The target was stress-induced-phosphoprotein 1 from Endopterygota, the insects with complete metamorphosis. The sequence used may cover just one domain of the protein.

Target sequence: METAKMINLLKEKGNVALGSENYSEAIDIYTKAIQLDDKNHVLYSNRSAAYVKAGKYEEALQDANKTIELNPTWVKGYSRKGTALSFMQKYTEAISAYSDGK

The site lay mostly on helices and combined exposed aromatic and aliphatic side chains with serines and basic residues. The binder was a nanobody, with residues numbered here sequentially along the chain rather than by an antibody scheme.

Starting nanobody: QVQLQESGGGLVQAGGSLRLSCAASGSVSSIIIAGWYRQAPGKQRELVAHSHIIGITEYADSVKGRFTISRDNAKNTVYLQMNSLKPEDTAVYYCNAYVEDRGGDVDAYWGQGTQVTVSS

At the start, the binder's CDR1 and CDR2 loops met the target around S86, F87 and Y91, while CDR3 reached target K76, S79, I95, Y98 and K102. Both chains had a tyrosine at position 98. All structures and binding effects described here came from computational prediction, not from experiments.

## Design 1: D105->N

The first substitution replaced an aspartate in the binder's CDR3 that only grazed target V75, K76 and S79. Predicted affinity fell sharply, and the starting sequence remained the best design so far. The variant could not be placed on the target with confidence, so there were no reliable contacts to explain why such a small change mattered so much.

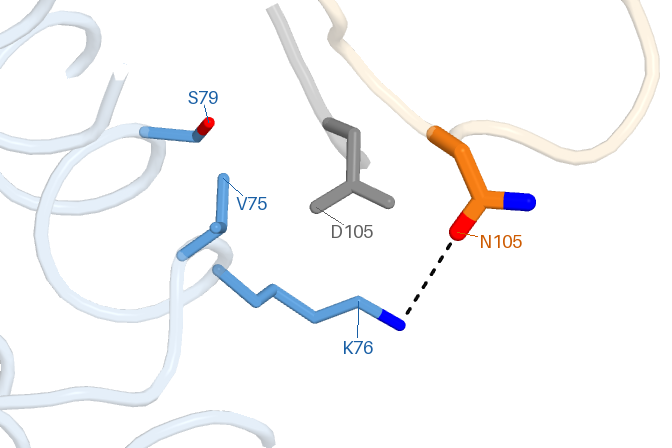
D105->N is shown near target V75, K76 and S79, with the old side chain in gray, the new one in orange and target residues in blue. Only one of the repeated predictions is pictured each time, with dashes for its possible hydrogen bonds; the description keeps to bonds found in a majority of the models.

## Design 2: I56->S

In the starting binder, I56 of CDR2 rested against target Q89 and Y91. With serine there, predicted affinity was higher, and this became the best design so far. S56 formed a hydrogen bond to target Y91, and binder E58 now lay against the same tyrosine. A smaller side chain may have let this part of CDR2 settle more comfortably beside the ring.

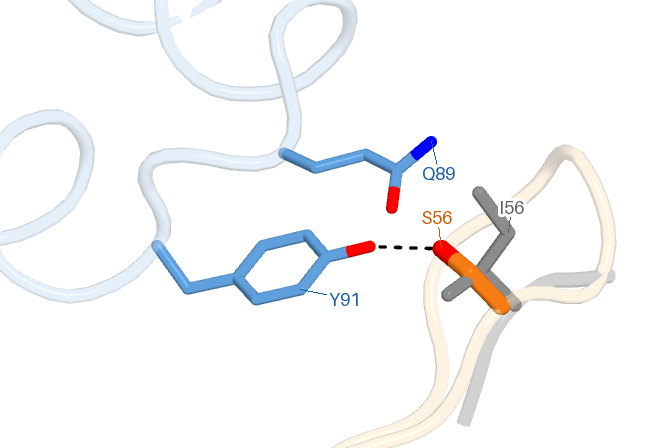
I56->S is shown with target Q89 and Y91.

## Design 3: D105->N

The aspartate-to-asparagine substitution in CDR3 was tried again, now in a binder carrying S56. D105 still made only glancing contact with target V75, K76 and S79. This time predicted affinity rose, and N105 was carried forward.

The asparagine packed against target K76. That contact did not explain the reversal from design 1, nor why a neutral amide would do better than an acid near a lysine. The predicted effect evidently depended on the rest of the binder, perhaps because S56 had steadied the pose.

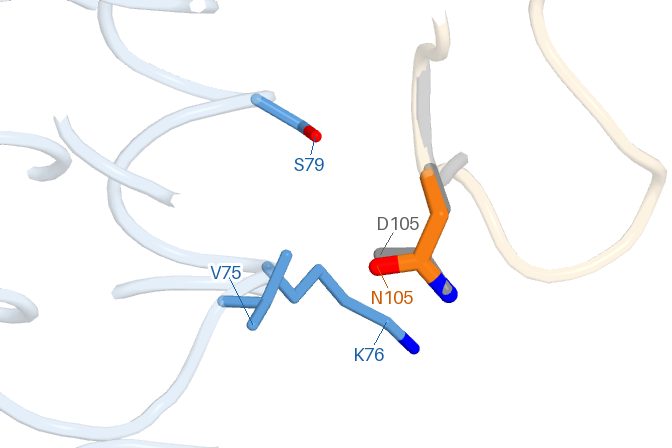
D105->N is shown beside target V75, K76 and S79.

## Design 4: H52->S

Binder H52, in CDR2, hydrogen-bonded to the backbone and side chain of target S86 and packed against S86, F87 and Y91. Replacing it with serine was expected to hurt binding badly, so the histidine stayed.

S52 touched and hydrogen-bonded to target Y91, and binder S56 picked up contact with target Q89, but position 52 no longer engaged target S86 or F87. An imidazole ring offers polar nitrogens and a flat packing surface together, and serine was probably too short to bridge the same residues.

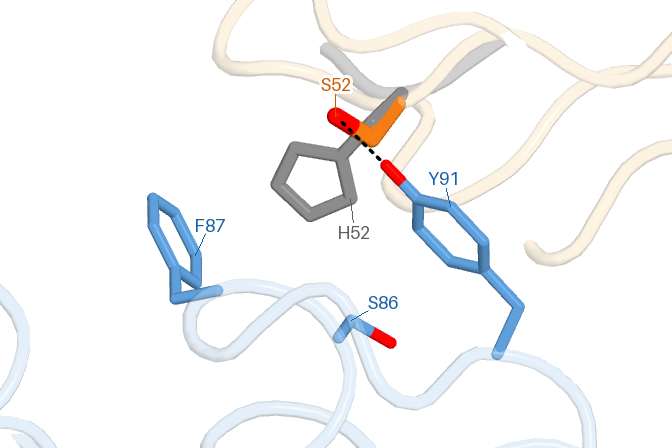
H52->S is shown with target S86, F87 and Y91.

## Design 5: N105->T

Threonine replaced the CDR3 asparagine that leaned on target K76. Predicted affinity was about the same, and N105 was retained. T105 only brushed target V75, K76 and S79, which suggested that close packing on the lysine contributed little. With S56 present, either small neutral polar residue seemed adequate.

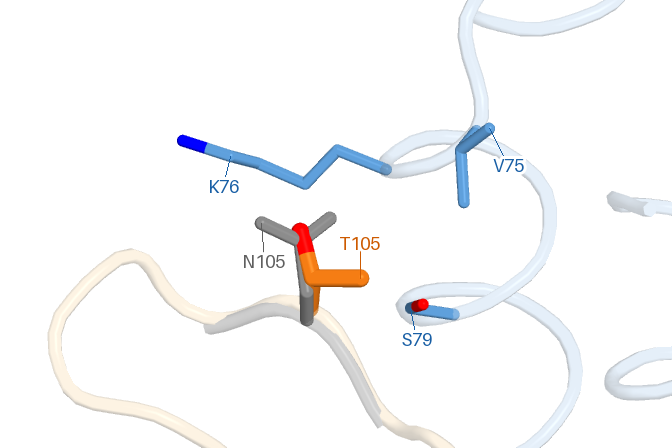
N105->T is shown near target V75, K76 and S79.

## Design 6: H50->Y/E100->L

Binder H50 in CDR2 had marginal contact with target Y91 and I95, and binder E100 in CDR3 lay just within reach of target R80. Substituting both left predicted affinity much lower, and neither change was kept.

Y50 packed on target I95, while L100 found no stable partner. Binder I33 lost its contact with target S86, and binder H52 lost its hydrogen bond to that serine's side chain. The larger ring may have displaced its neighbours, or removing an acid near an arginine may have been costly; the pair could not be separated.

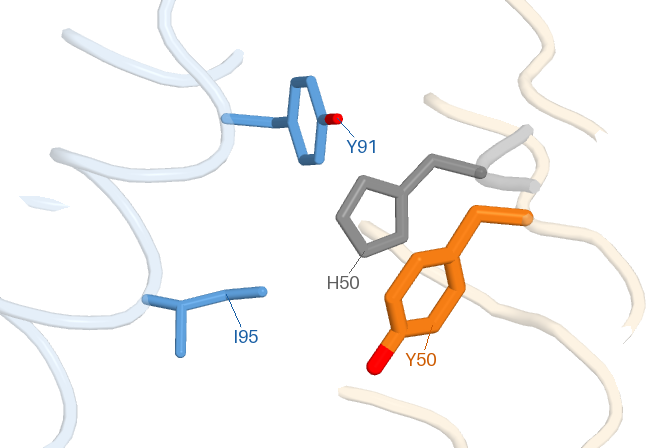
H50->Y is shown with target Y91 and I95.

## Design 7: I33->V/N105->Q

This design shortened binder I33 in CDR1, which sat against target S86 and Y91, and lengthened binder N105, which touched target K76. A steep fall in predicted affinity followed, and both substitutions were dropped. No trustworthy pose emerged. Each change was chemically conservative, but without contacts or single variants, neither could be identified as the cause.

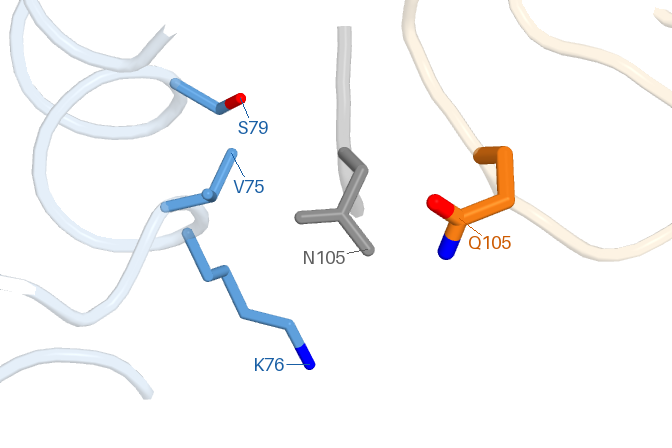
N105->Q is shown near target V75, K76 and S79, with the variant laid onto the earlier design's pose.

## Design 8: I54->S/D107->N

Binder I54 in CDR2 packed against target F87, and binder D107 in CDR3 formed a salt bridge with target K102. Together, the substitutions were expected to help, and the variant became the best design so far.

S54 still touched target F87, and N107 held target K102 through a hydrogen bond. Elsewhere, binder E100 gained a salt bridge to target R80, and binder S56 switched its hydrogen bond from target Y91 to Q89. A small repositioning of the loops may have produced the gain, though neither substitution could be credited alone.

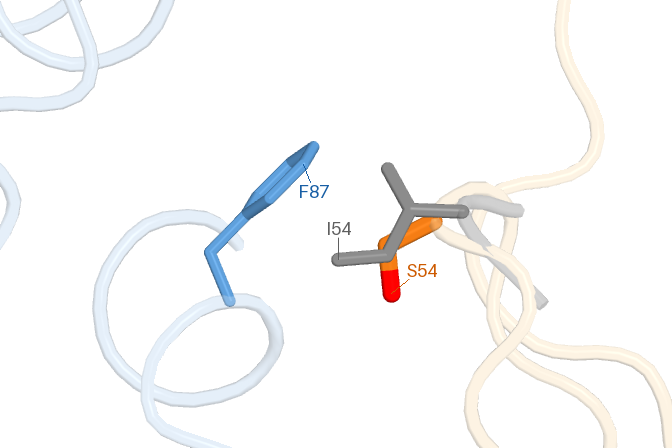
I54->S is shown with target F87.

## Design 9: G103->D

Binder G103, in CDR3, hydrogen-bonded to target K76 through its backbone. Introducing aspartate made no clear difference to predicted affinity, and glycine was kept. D103 preserved the backbone bond without forming a salt bridge, probably because its side chain pointed away from the target.

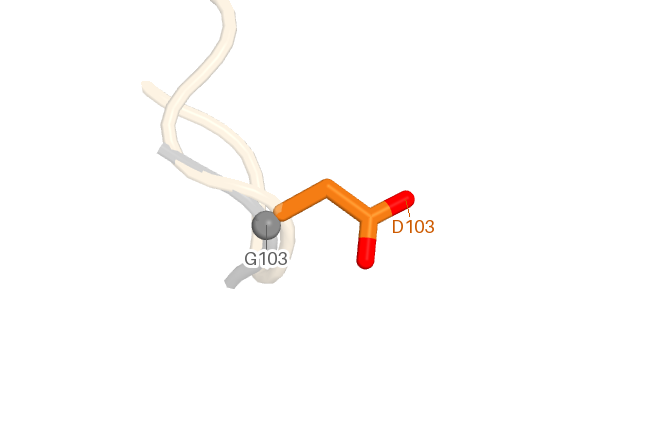
G103->D is shown with no target residue close enough to be drawn.

## Design 10: I33->F/N107->E

Phenylalanine replaced binder I33, which now packed on target S86, and glutamate replaced binder N107, the hydrogen-bond partner of target K102. Predicted affinity fell, and the pair was discarded.

F33 lay against target I95 instead, E107 made a salt bridge with target K102, and binder H50 gained contact with target Y91. However, binder H52 lost its bond to the target S86 backbone, binder E100 lost its salt bridge to target R80, and the binder V106 backbone let go of target K102. Either substitution might have shifted the pose, and restoring the charge pair at position 107 was not enough to compensate.

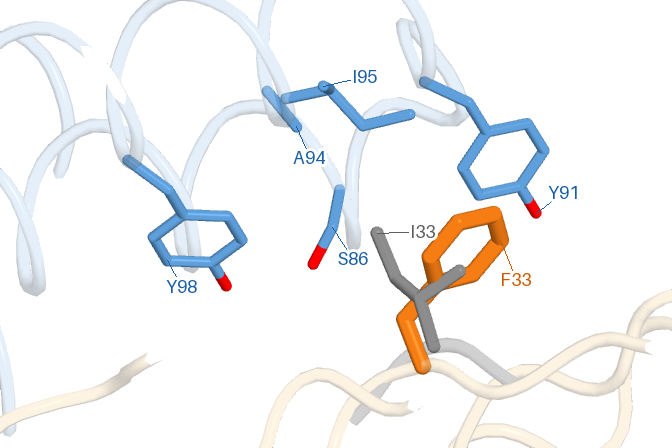
I33->F is shown among target S86, Y91, A94, I95 and Y98.

## Design 11: Y98->D

The binder's Y98, in CDR3, lay against target I95 and the target's own Y98. With aspartate in its place, predicted affinity was far lower, so the tyrosine stayed. The variant had no dependable pose. A plausible reason was that a short, charged side chain could not cover this largely hydrophobic patch and would be costly to bury there.

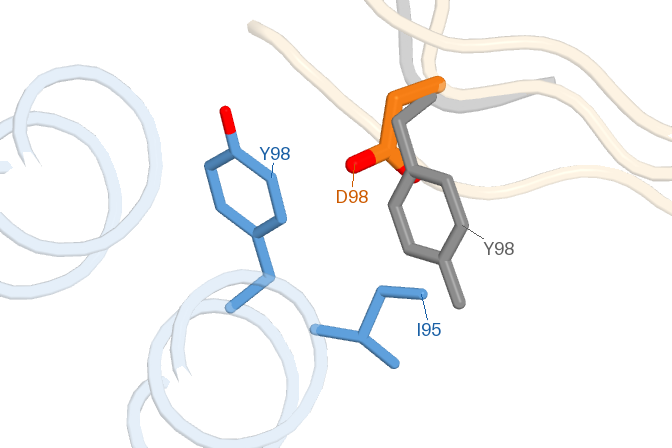
Binder Y98->D is shown near target I95 and Y98, with the variant laid onto the earlier design's pose.

## Design 12: G103->S

Serine was tried at the CDR3 glycine whose backbone bonded to target K76. Predicted affinity held roughly steady, and the substitution was not adopted. The backbone bond persisted, as it had with aspartate, suggesting that the loop did not need glycine's unusual flexibility here.

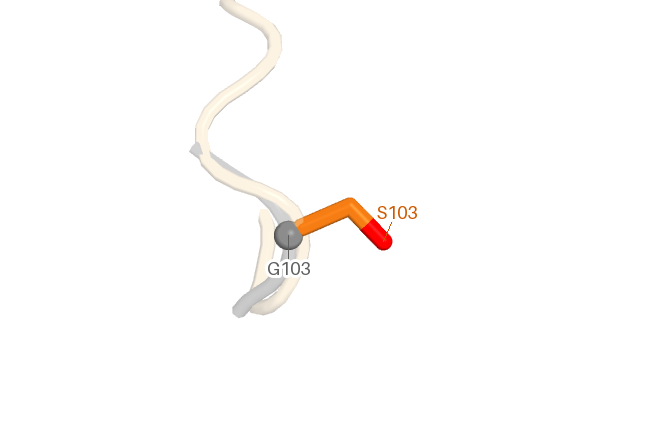
G103->S is shown without target residues, as none lay close enough to draw.

## Design 13: S56->Y

Binder S56 in CDR2 touched and hydrogen-bonded to target Q89. A tyrosine there was expected to hurt, and serine was retained. Y56 packed on target Q89 and Y91, much as the original isoleucine had, and made no hydrogen bond. Both large residues did worse than serine, which suggested that bulk was unwelcome at this position even when it added contact.

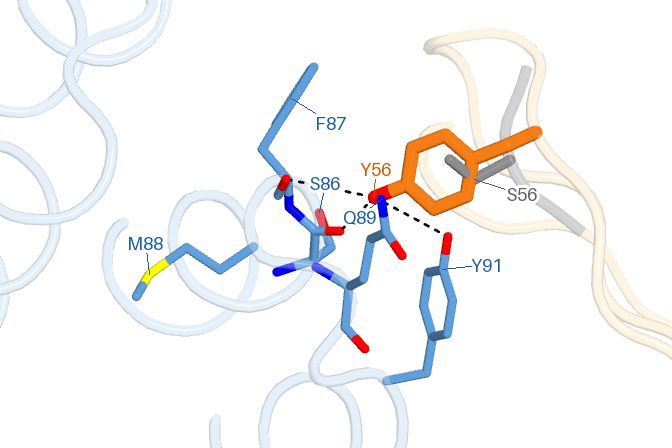
S56->Y is shown with target S86, F87, M88, Q89 and Y91.

## Design 14: Y98->S

This design put serine in place of the CDR3 tyrosine that covered target I95 and Y98. Predicted affinity was lower, and the best design so far was unchanged.

S98 still touched target Y98 but no longer reached I95. Binder I33 and H50 gained contact with target Y91, and binder N105 with target V75. Meanwhile, binder S54 left target F87, binder S56 lost its bond to target Q89, and the salt bridge from binder E100 to target R80 broke. Such widespread changes suggested that the ring helped set the position of the whole binder.

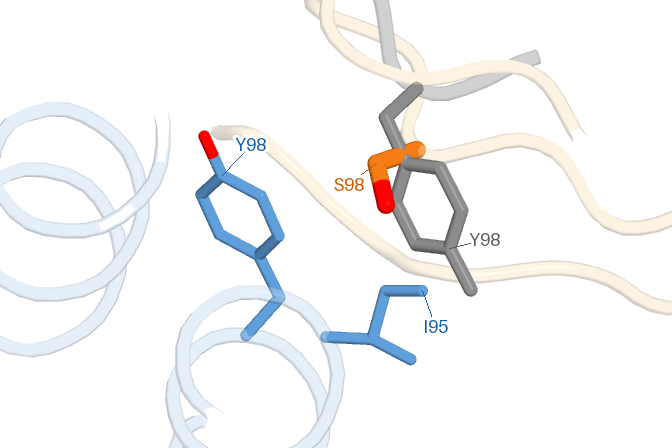
Binder Y98->S is shown with target I95 and Y98.

## Design 15: G103->E

Glutamate, a longer acid than aspartate, replaced binder G103 at its backbone contact with target K76. There was no appreciable change in predicted affinity, and glycine again stayed. E103 kept the backbone bond, while binder S56 moved its hydrogen bond from target Q89 back to Y91. Position 103 appeared to contribute through its main chain, whichever of these residues it carried.

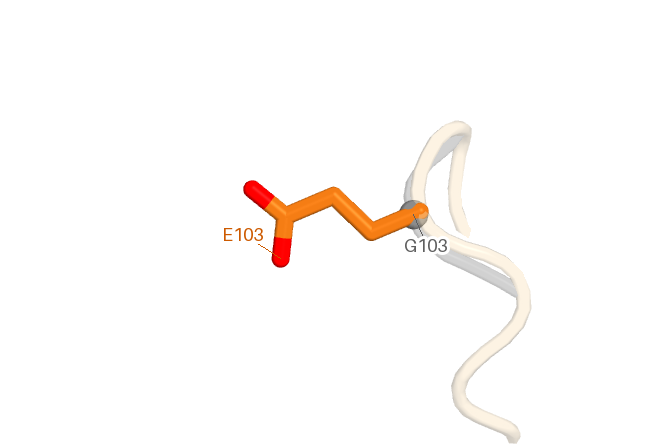
G103->E is shown with no target residue near enough to include.

## Design 16: Y98->M

Methionine, a flexible hydrophobic residue, replaced the binder tyrosine packed against target I95 and Y98. Predicted affinity fell by a large margin, and the substitution was set aside.

M98 touched the same target residues, but the salt bridge from binder E100 to target R80 disappeared. Taken with aspartate and serine, this suggested that the patch favored the shape and rigidity of an aromatic ring, and that hydrophobicity alone was insufficient. The contacts did not explain why methionine fared worse than serine.

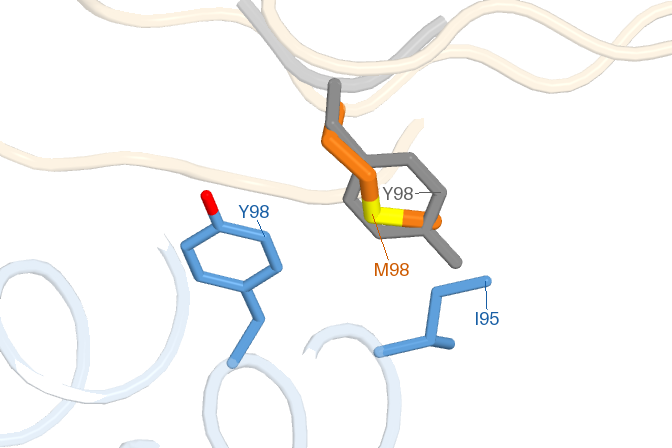
Binder Y98->M is shown beside target I95 and Y98.

## Design 17: S56->G

Glycine removed the CDR2 serine side chain that hydrogen-bonded to target Q89. Predicted affinity was essentially unchanged, and S56 was kept. G56 only skimmed target Y91. Since the hydrogen bond could go without evident cost, serine's advantage over isoleucine and tyrosine probably came from its small size.

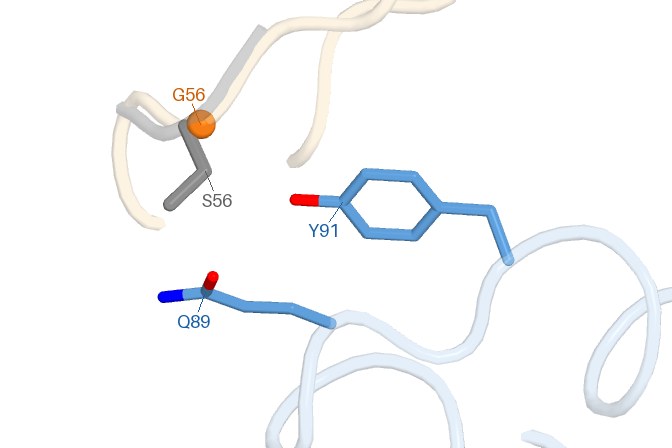
S56->G is shown near target Q89 and Y91.

## The best design and what the target favored

Design 8 was the best overall, carrying I54->S/I56->S/D105->N/D107->N. Its predicted affinity was much higher than that of the start, and its interface was modelled with confidence.

Final nanobody: QVQLQESGGGLVQAGGSLRLSCAASGSVSSIIIAGWYRQAPGKQRELVAHSHISGSTEYADSVKGRFTISRDNAKNTVYLQMNSLKPEDTAVYYCNAYVEDRGGNVNAYWGQGTQVTVSS

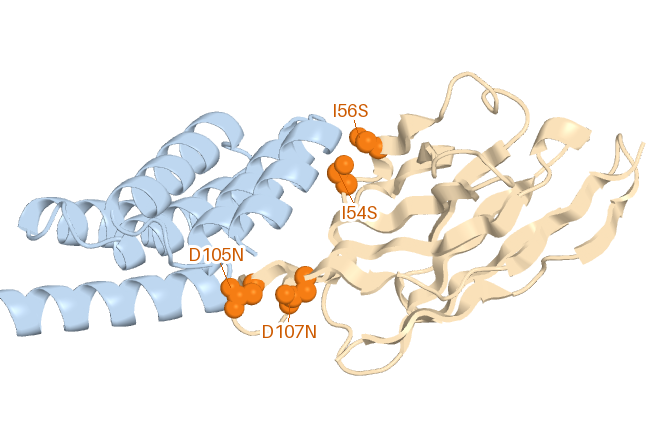
The whole final complex is shown with the target in pale blue, the binder in pale orange and the side chains that differ from the start as orange spheres.

The predictions favored keeping binder H52, whose ring combined hydrogen bonding to target S86 with packing on F87 and Y91, and binder Y98, whose ring covered target I95 and Y98. Around these anchors, binder I33 met target S86, I53 and S54 met target F87, and E58 met target Y91. Position 56 did best with a small residue, serine or glycine.

Along CDR3, the favored design paired binder E100 with target R80 and binder N107 with target K102, although neither position was changed alone. Backbone hydrogen bonds ran from binder G103 to target K76 and from binder V106 to target S79 and K102. Position 103 tolerated serine or an acid without benefit. Position 105 suited asparagine or threonine once S56 was present, but asparagine was strongly disfavored in the starting background.

The predictions argued against shrinking binder H52, replacing binder Y98 with a non-aromatic residue, or putting bulk at position 56. Changes at binder I33 and H50 also warranted caution, though they were disfavored only as parts of pairs. Overall, the modelled target favored ring side chains at the anchors and small residues beside them, and an added contact or salt bridge did not by itself signal higher predicted affinity.